User: What surface does this antibody Fv cover on its target, a bacterial NIPSNAP family protein?

Target: MIVEMREYTLHAGKVPEYLRLYEREGLAIQREILGCMVGYYATEVGPAVNQVVHLWAYDSFEDRLRRRAKLAEHPGWQAYVQKMRPMLAAQSNRLMRPAPFFEEELRP

Starting Fv: VH: QVQLVQSGAEVKKPGASVKVSCKASGYTFGELIYNWVRQAPRQGLEWMGMIVFDFGYTRYAQKFKDRVTMTRDTSTSTVYMELSSLRSEDTAVYYCARTDLDIFYYKLDYWGQGTLVTVSS VL: DIVMTQTPLSLSVTPGQPASISCRSSESVVNSLGNNFLYWYLHKPGQPPQLLIYLASNRASGVPDRFSGSGSGTDFTLKISRVEAEDVGVYYCMQNLDFTVTFGGGTKVEIK

Structure prediction before any mutation:
Amino acid sequence: MIVEMREYTLHAGKVPEYLRLYEREGLAIQREILGCMVGYYATEVGPAVNQVVHLWAYDSFEDRLRRRAKLAEHPGWQAYVQKMRPMLAAQSNRLMRPAPFFEEELRP
Amino acid sequence: QVQLVQSGAEVKKPGASVKVSCKASGYTFGELIYNWVRQAPRQGLEWMGMIVFDFGYTRYAQKFKDRVTMTRDTSTSTVYMELSSLRSEDTAVYYCARTDLDIFYYKLDYWGQGTLVTVSS
Amino acid sequence: DIVMTQTPLSLSVTPGQPASISCRSSESVVNSLGNNFLYWYLHKPGQPPQLLIYLASNRASGVPDRFSGSGSGTDFTLKISRVEAEDVGVYYCMQNLDFTVTFGGGTKVEIK
């Protein structure tokens, strides 16, 4: 099992608009296709005030590639991305191994 | 506009190794996957493997997995393909090709100019 | 590995006449959304391969409408409605399901 942490930096003041757009047009698609949302957060207090952090669990790196490929070809997701990308100033990600005691909580 | 520029032609002896580079210029936003494809004289296109640029994750064709290594340098937007234990049958033009996982359909739509590797005694 | 078999191995075509190239895969190249991960390339001497068709039937940008792709599952066809001198080269089908790429053996198209 691997967990991907994705960090989106939005243009100043865009986080509320981003979250509303995501909830309305992207959330259901992404959740269904990627399968396991670990968490989805926005900065409340701290230096990265225009940042959203979201985490996803996959069975393997290959499982992640297949699921993200399936997401990218989805017409509803493509439409969402066209609206979302102008709000995005930067993104970064990392792949992690869940600690053994937490991995059991990520399985259905 | 994205361009992929490969290193120059090389002449090698049997048993040597060759390392071909492929450097991207222009903007490189997204999850990029580089593929290496070769064509020997009078033969078809043959896929050698791929590398996911940001993570260094590789997958190699079964035929090459014991002799090929793909690496990358994120600071220079460059990928490398190294083929060891060269044989005369490895004489070919070697291409890098790139796709963006986040756009869709995994088509190989950006190709390097090709690198001729000649293996002769 | 998914084996791609092209027929014929070569075509010699009178200019303005149609050409048809077949590609068969050893396994289905359809993903869970119903898309056929089948691609057609033209490779001309001294140039890198050029994408013609993606996902079995979609023309890539700048590709003339005389090129068309069809088929599903394991059986695919590339058609050129009227072959022109610039269409000379070797045509390859390719599958890219699960990030493991395989090419067909190629079909050489020449002008009579």

Expert: Mainly a charged helical face from target Phe61 to Glu73, with nonpolar footholds at Phe61, Leu65 and Ala69, plus a stretch from Arg85 to Leu95. All structures and shifts in binding here are predictions, not measurements. Residues labelled heavy or light are the antibody's, numbered sequentially along each chain.

User: Heavy Val52, in CDR-H2, rests against target Phe61. Is complex formation favoured or disfavoured by V52A?

Expert: Disfavoured, by prediction. The alanine cannot be placed reliably, so lost nonpolar contact is only a tentative explanation.

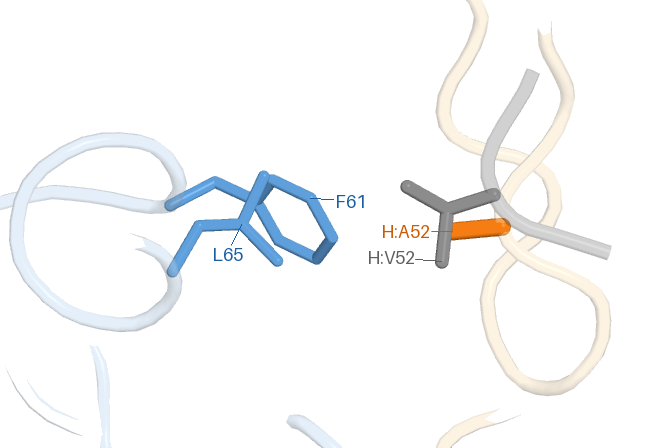
Heavy V52A near target Phe61 and Leu65, with the old side chain gray, the new orange and target residues blue. Dashes in these pictures mark polar contacts in a single prediction; the discussion ignores those that don't recur across predictions.

User: Light Phe99, in CDR-L3, lies against target Leu65. Tell me if F99H compromises binding.

Expert: Yes, predicted binding is compromised. Histidine only grazes target Ala69, and some heavy-chain contacts disappear. A smaller, polar ring probably suits this nonpolar patch less well.

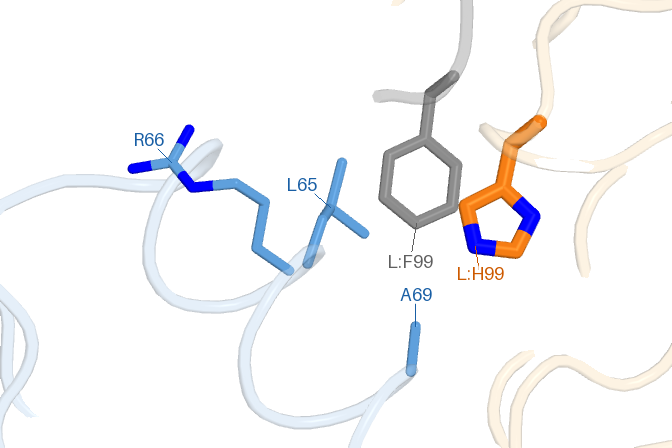
Light F99H with target Leu65, Arg66 and Ala69.

User: Light Asn31, in CDR-L1, hydrogen-bonds to target Glu73. Hypothetically, would N31S make binding worse or better?

Expert: Far better, as modelled. Serine keeps that bond, although light Ser32 loses its own to target Lys70. The shorter side chain may fit more easily, but the contacts don't explain so large a gain. This mutant becomes the parent sequence.

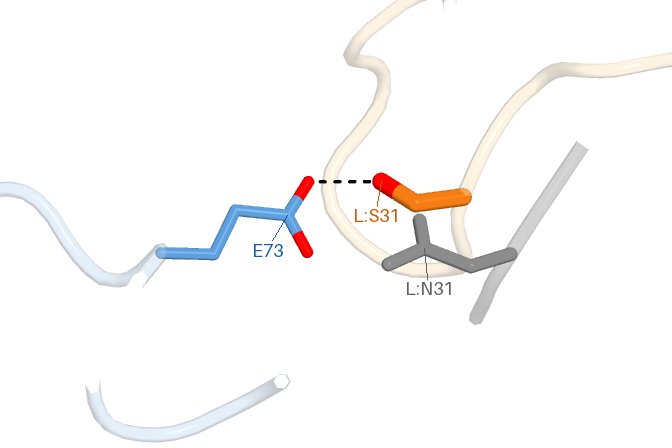
Light N31S beside target Glu73.

User: Heavy Asp100, in CDR-H3, has no stable target contact. Imagine the parent sequence with only D100N added. How would affinity compare?

Expert: Computed affinity is higher, so the change carries forward. Asparagine makes no stable contact either, and heavy Glu31 now sits near the like-charged target Glu4. Any benefit is presumably indirect, perhaps through loop shape.

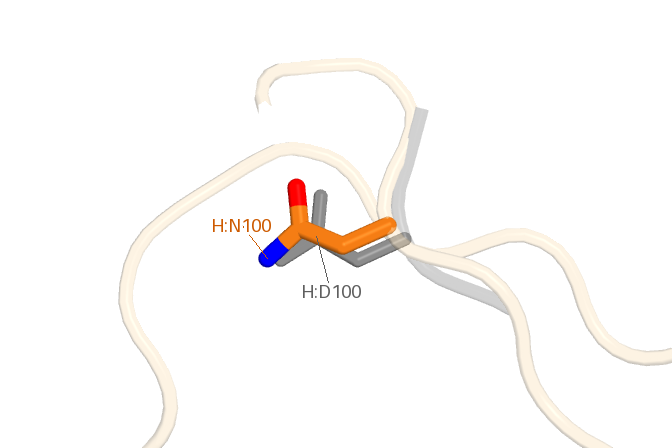
Heavy D100N, with no target residue close enough to draw.

User: Light Leu33 nestles against target Lys70, Glu73 and His74. Does L33N favour or disfavour the complex?

Expert: It is predicted to disfavour it strongly. Asparagine still touches Lys70 and Glu73, even bonding to the Lys70 backbone, but loses His74. The new hydrogen bond apparently cannot replace leucine's nonpolar coverage.

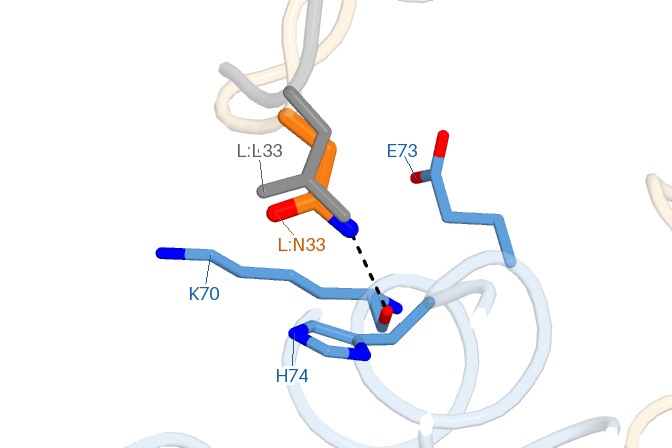
Light L33N with target Lys70, Glu73 and His74.

User: Heavy Val52 now touches target Phe61 and Leu65. Does V52Q compromise binding?

Expert: Yes, modelled binding weakens. Glutamine retains only Phe61. Taken with alanine, this suggests the site prefers a compact, branched, nonpolar side chain.

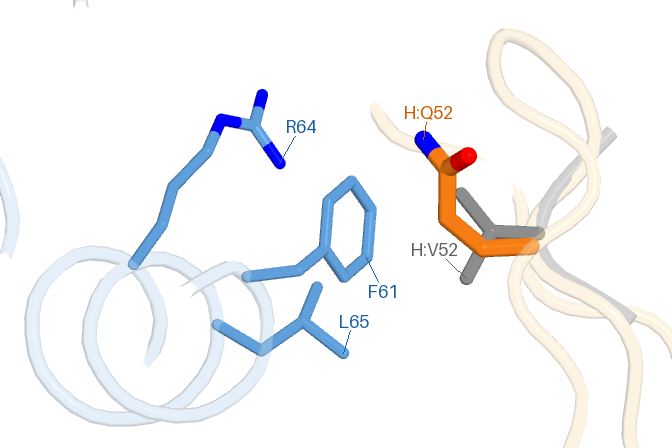
Heavy V52Q near target Phe61, Arg64 and Leu65.

User: Light Asn35 touches and hydrogen-bonds to target Glu73. Would N35D make a worse binder or a better one?

Expert: Far worse, by prediction. Aspartate holds no lasting target contact. Replacing the amide removes a hydrogen-bond donor and adds a negative charge that probably repels Glu73.

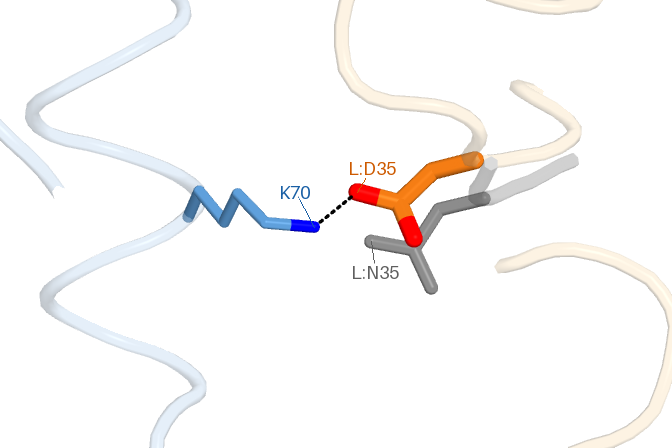
Light N35D near target Lys70, with the old binder laid onto the new pose.

User: Light Ser31 also bonds to target Glu73. Picture a mutant differing only by S31F. How does its affinity compare?

Expert: Expected affinity is lower. Phenylalanine lies against target Ala69, Lys70 and Glu73, but the hydrogen bond goes and light Leu33 loses Lys70. Of the three residues seen here, a small donor seems to fit best.

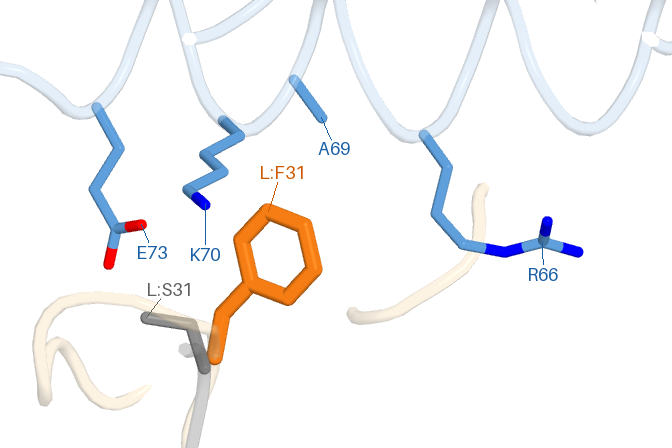
Light S31F with target Arg66, Ala69, Lys70 and Glu73.

User: Light Ser32 only brushes target Lys70. Is complex formation favoured by S32I?

Expert: No, the prediction disfavours it. Isoleucine makes fuller contact with Lys70, so the contacts leave this loss unexplained.

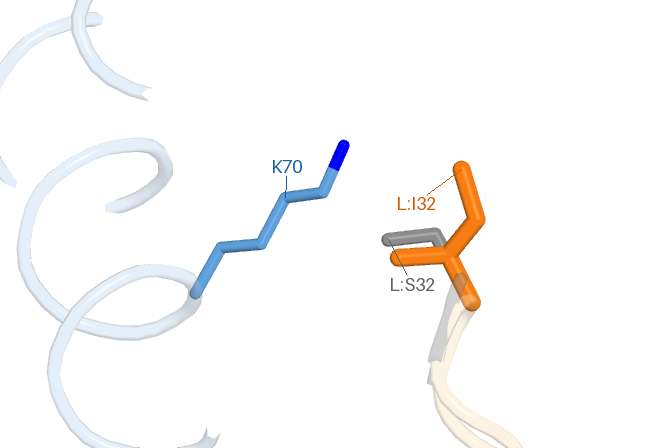
Light S32I beside target Lys70.

User: Back to light Leu33, on target Lys70, Glu73 and His74. Tell me whether L33S compromises binding.

Expert: It does, as computed. Serine reaches only Glu73, and light Asp98 loses its salt bridge to target Arg66. Both polar replacements point to a need for leucine's nonpolar bulk.

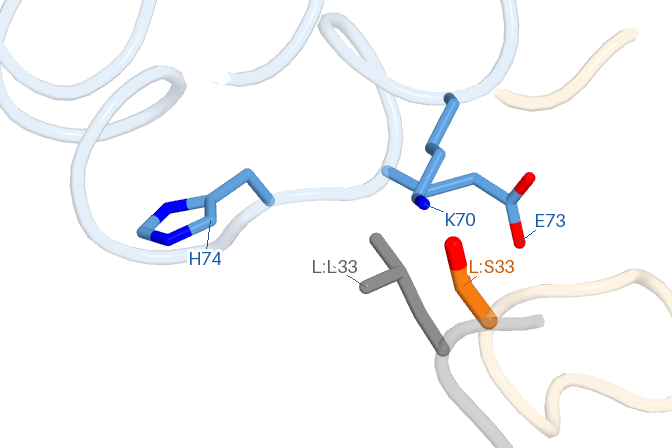
Light L33S with target Lys70, Glu73 and His74.

User: Light Phe99 currently covers target Leu65 and Ala69. Hypothetically, is binding worse or better with F99V?

Expert: Much worse, in the model. Valine has no persistent target contact, and the bridge from light Asp98 to target Arg66 goes again. Alongside histidine, this implies the position needs both reach and nonpolar character.

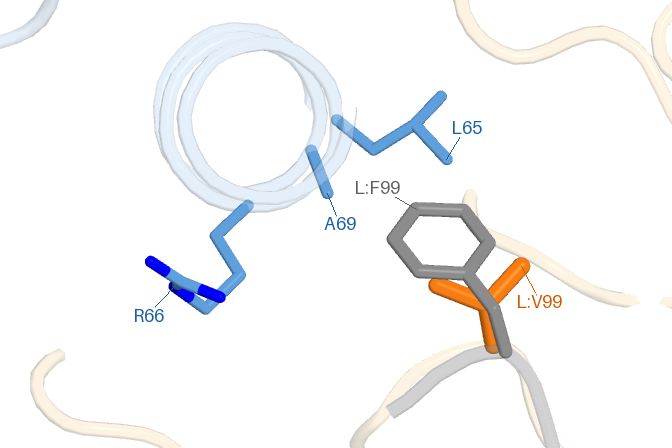
Light F99V near target Leu65, Arg66 and Ala69.

User: Heavy Phe29, in CDR-H1, leans on target Arg85. Imagine F29I as the only change. What happens to affinity?

Expert: Predicted affinity rises, making this the parent sequence. Isoleucine settles against target Leu88, Ala89, Ala90 and Gln91, with a backbone hydrogen bond to Arg85. Heavy Tyr27 also gains contact with Ala90 and bonds to the Gln91 backbone. The smaller, branched side chain probably seats the loop closer to this strand, outweighing contacts lost elsewhere.

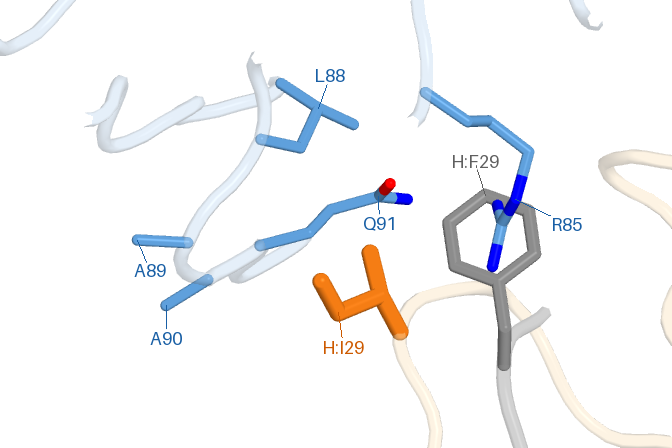
Heavy F29I with target Arg85 and Leu88 through Gln91.

User: Heavy Gly30 just skims target Gln91. Is the complex favoured or disfavoured by G30R?

Expert: Heavily disfavoured, as modelled. Arginine touches target Gln91 and Ser92 and bonds to Asn93, but the backbone hydrogen bonds involving heavy Tyr27 and Ile29 vanish. Its bulk may unseat the loop.

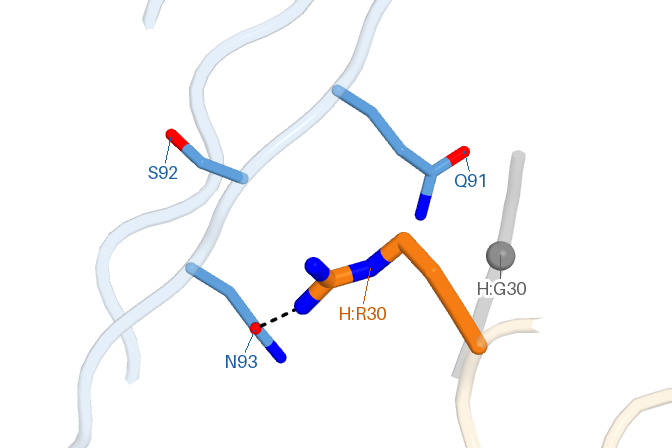
Heavy G30R beside target Gln91, Ser92 and Asn93.

User: Heavy Ile103, in CDR-H3, contacts target Arg85. Tell me if I103F compromises binding.

Expert: No, predicted binding is about the same. Phenylalanine adds target Val81, while heavy Ile29 loses its bond to Arg85, plausibly an even trade. The parent sequence keeps isoleucine.

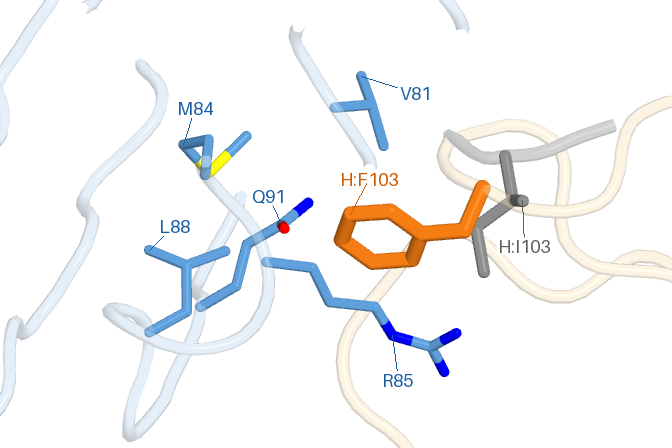
Heavy I103F with target Val81, Met84, Arg85, Leu88 and Gln91.

User: Would heavy I103K, at that same contact with target Arg85, make binding worse or better?

Expert: Worse, by prediction. Lysine finds no stable partner on the target. Isoleucine and phenylalanine can both lie along Arg85, whereas another positive charge is probably repelled.

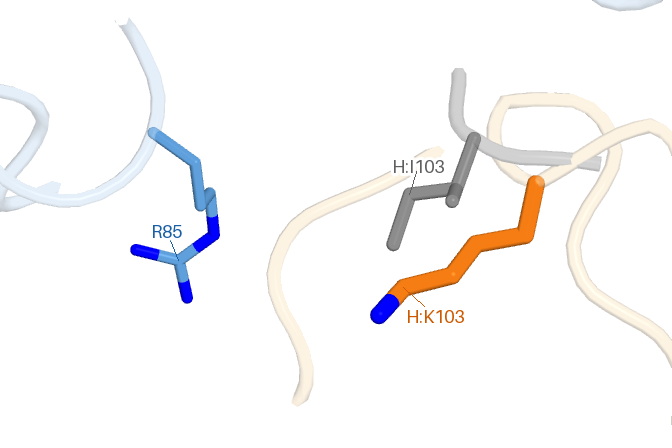
Heavy I103K near target Arg85.

User: Heavy Met50, in CDR-H2, scarcely reaches target Leu65. Suppose a mutant differs only by M50W. How would affinity compare?

Expert: Computed affinity is comparable. Tryptophan presses against Leu65, but heavy Tyr57 loses its contact there, so one may simply replace the other. Methionine stays.

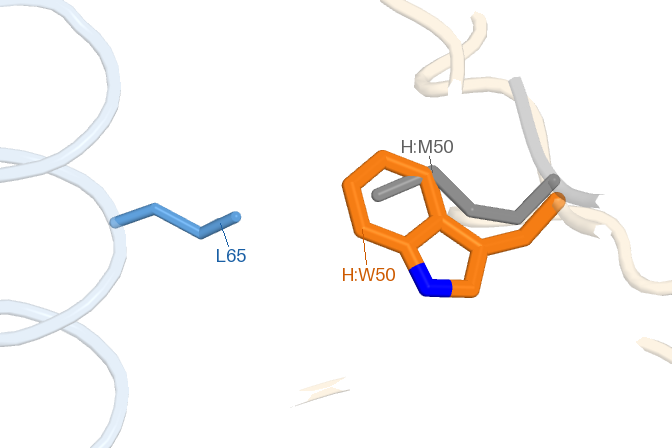
Heavy M50W beside target Leu65.

User: Heavy Glu31 forms a salt bridge with target Arg64 and sits near target Glu4. Is complex formation favoured or disfavoured by E31Y?

Expert: Disfavoured, in the prediction. Tyrosine lies against target Arg64, Leu65 and Arg68, and heavy Asp54 takes over both the bridge and the proximity to Glu4. Heavy Tyr27, Ile29 and Val52 all shed contacts, suggesting the ring disturbs the surrounding fit.

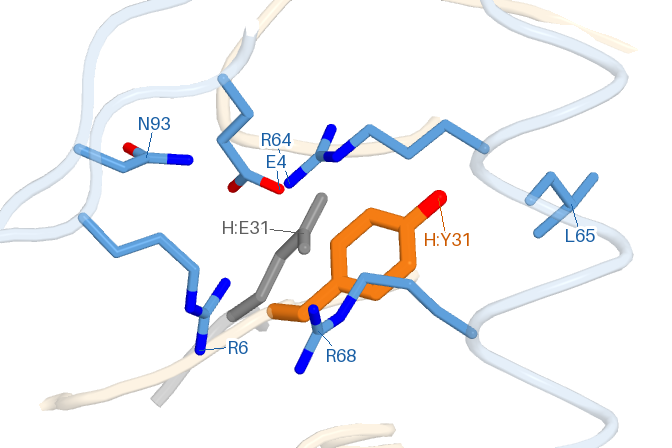
Heavy E31Y among target residues including Glu4, Arg64, Leu65 and Arg68.

User: Which design is best overall?

Expert: The mutant combining heavy F29I/D100N with light N31S. It is predicted to bind far better than the start, with a confidently modelled interface.

Final Fv: VH: QVQLVQSGAEVKKPGASVKVSCKASGYTIGELIYNWVRQAPRQGLEWMGMIVFDFGYTRYAQKFKDRVTMTRDTSTSTVYMELSSLRSEDTAVYYCARTNLDIFYYKLDYWGQGTLVTVSS VL: DIVMTQTPLSLSVTPGQPASISCRSSESVVSSLGNNFLYWYLHKPGQPPQLLIYLASNRASGVPDRFSGSGSGTDFTLKISRVEAEDVGVYYCMQNLDFTVTFGGGTKVEIK

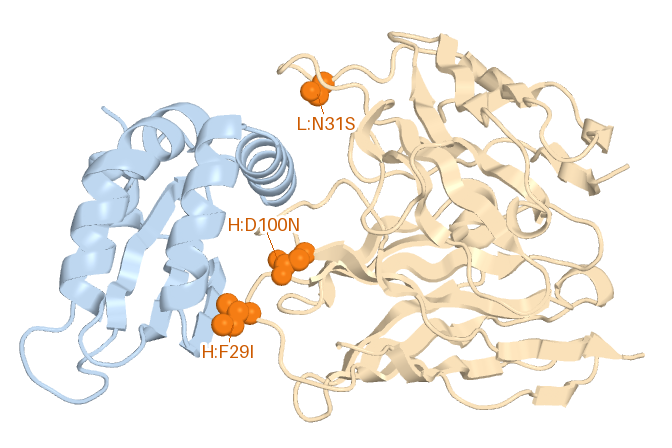
The final complex, target pale blue and binder pale orange, with side chains that differ from the start as orange spheres.

User: What does this target want from a binder?

Expert: The predictions favour neutral hydrogen-bond donors around target Glu73, namely a small serine at light 31 and asparagine at light 35, with nonpolar light Leu33 alongside. Target Phe61, Leu65 and Ala69 suit nonpolar or aromatic cover from heavy Val52, Phe55 and Tyr57 and light Phe99.

Along target Leu88 to Gln91, they favour branched heavy Ile29, supported by heavy Tyr27, with glycine at heavy 30. Heavy 103 accepts isoleucine or phenylalanine against target Arg85. Salt bridges complete the modelled interface: heavy Glu31 to target Arg64, heavy Arg59 to target Glu62, and heavy Asp102 to target Arg6 and Arg68. Away from direct contact, heavy 100 does better as asparagine than aspartate.

The predictions argue against negative charge beside target Glu73, positive charge beside target Arg85, smaller or more polar residues at heavy 52, light 33 and light 99, and extra bulk at heavy 30 and 31 or light 31 and 32. A new contact is often a poor bargain when it costs neighbouring residues their own.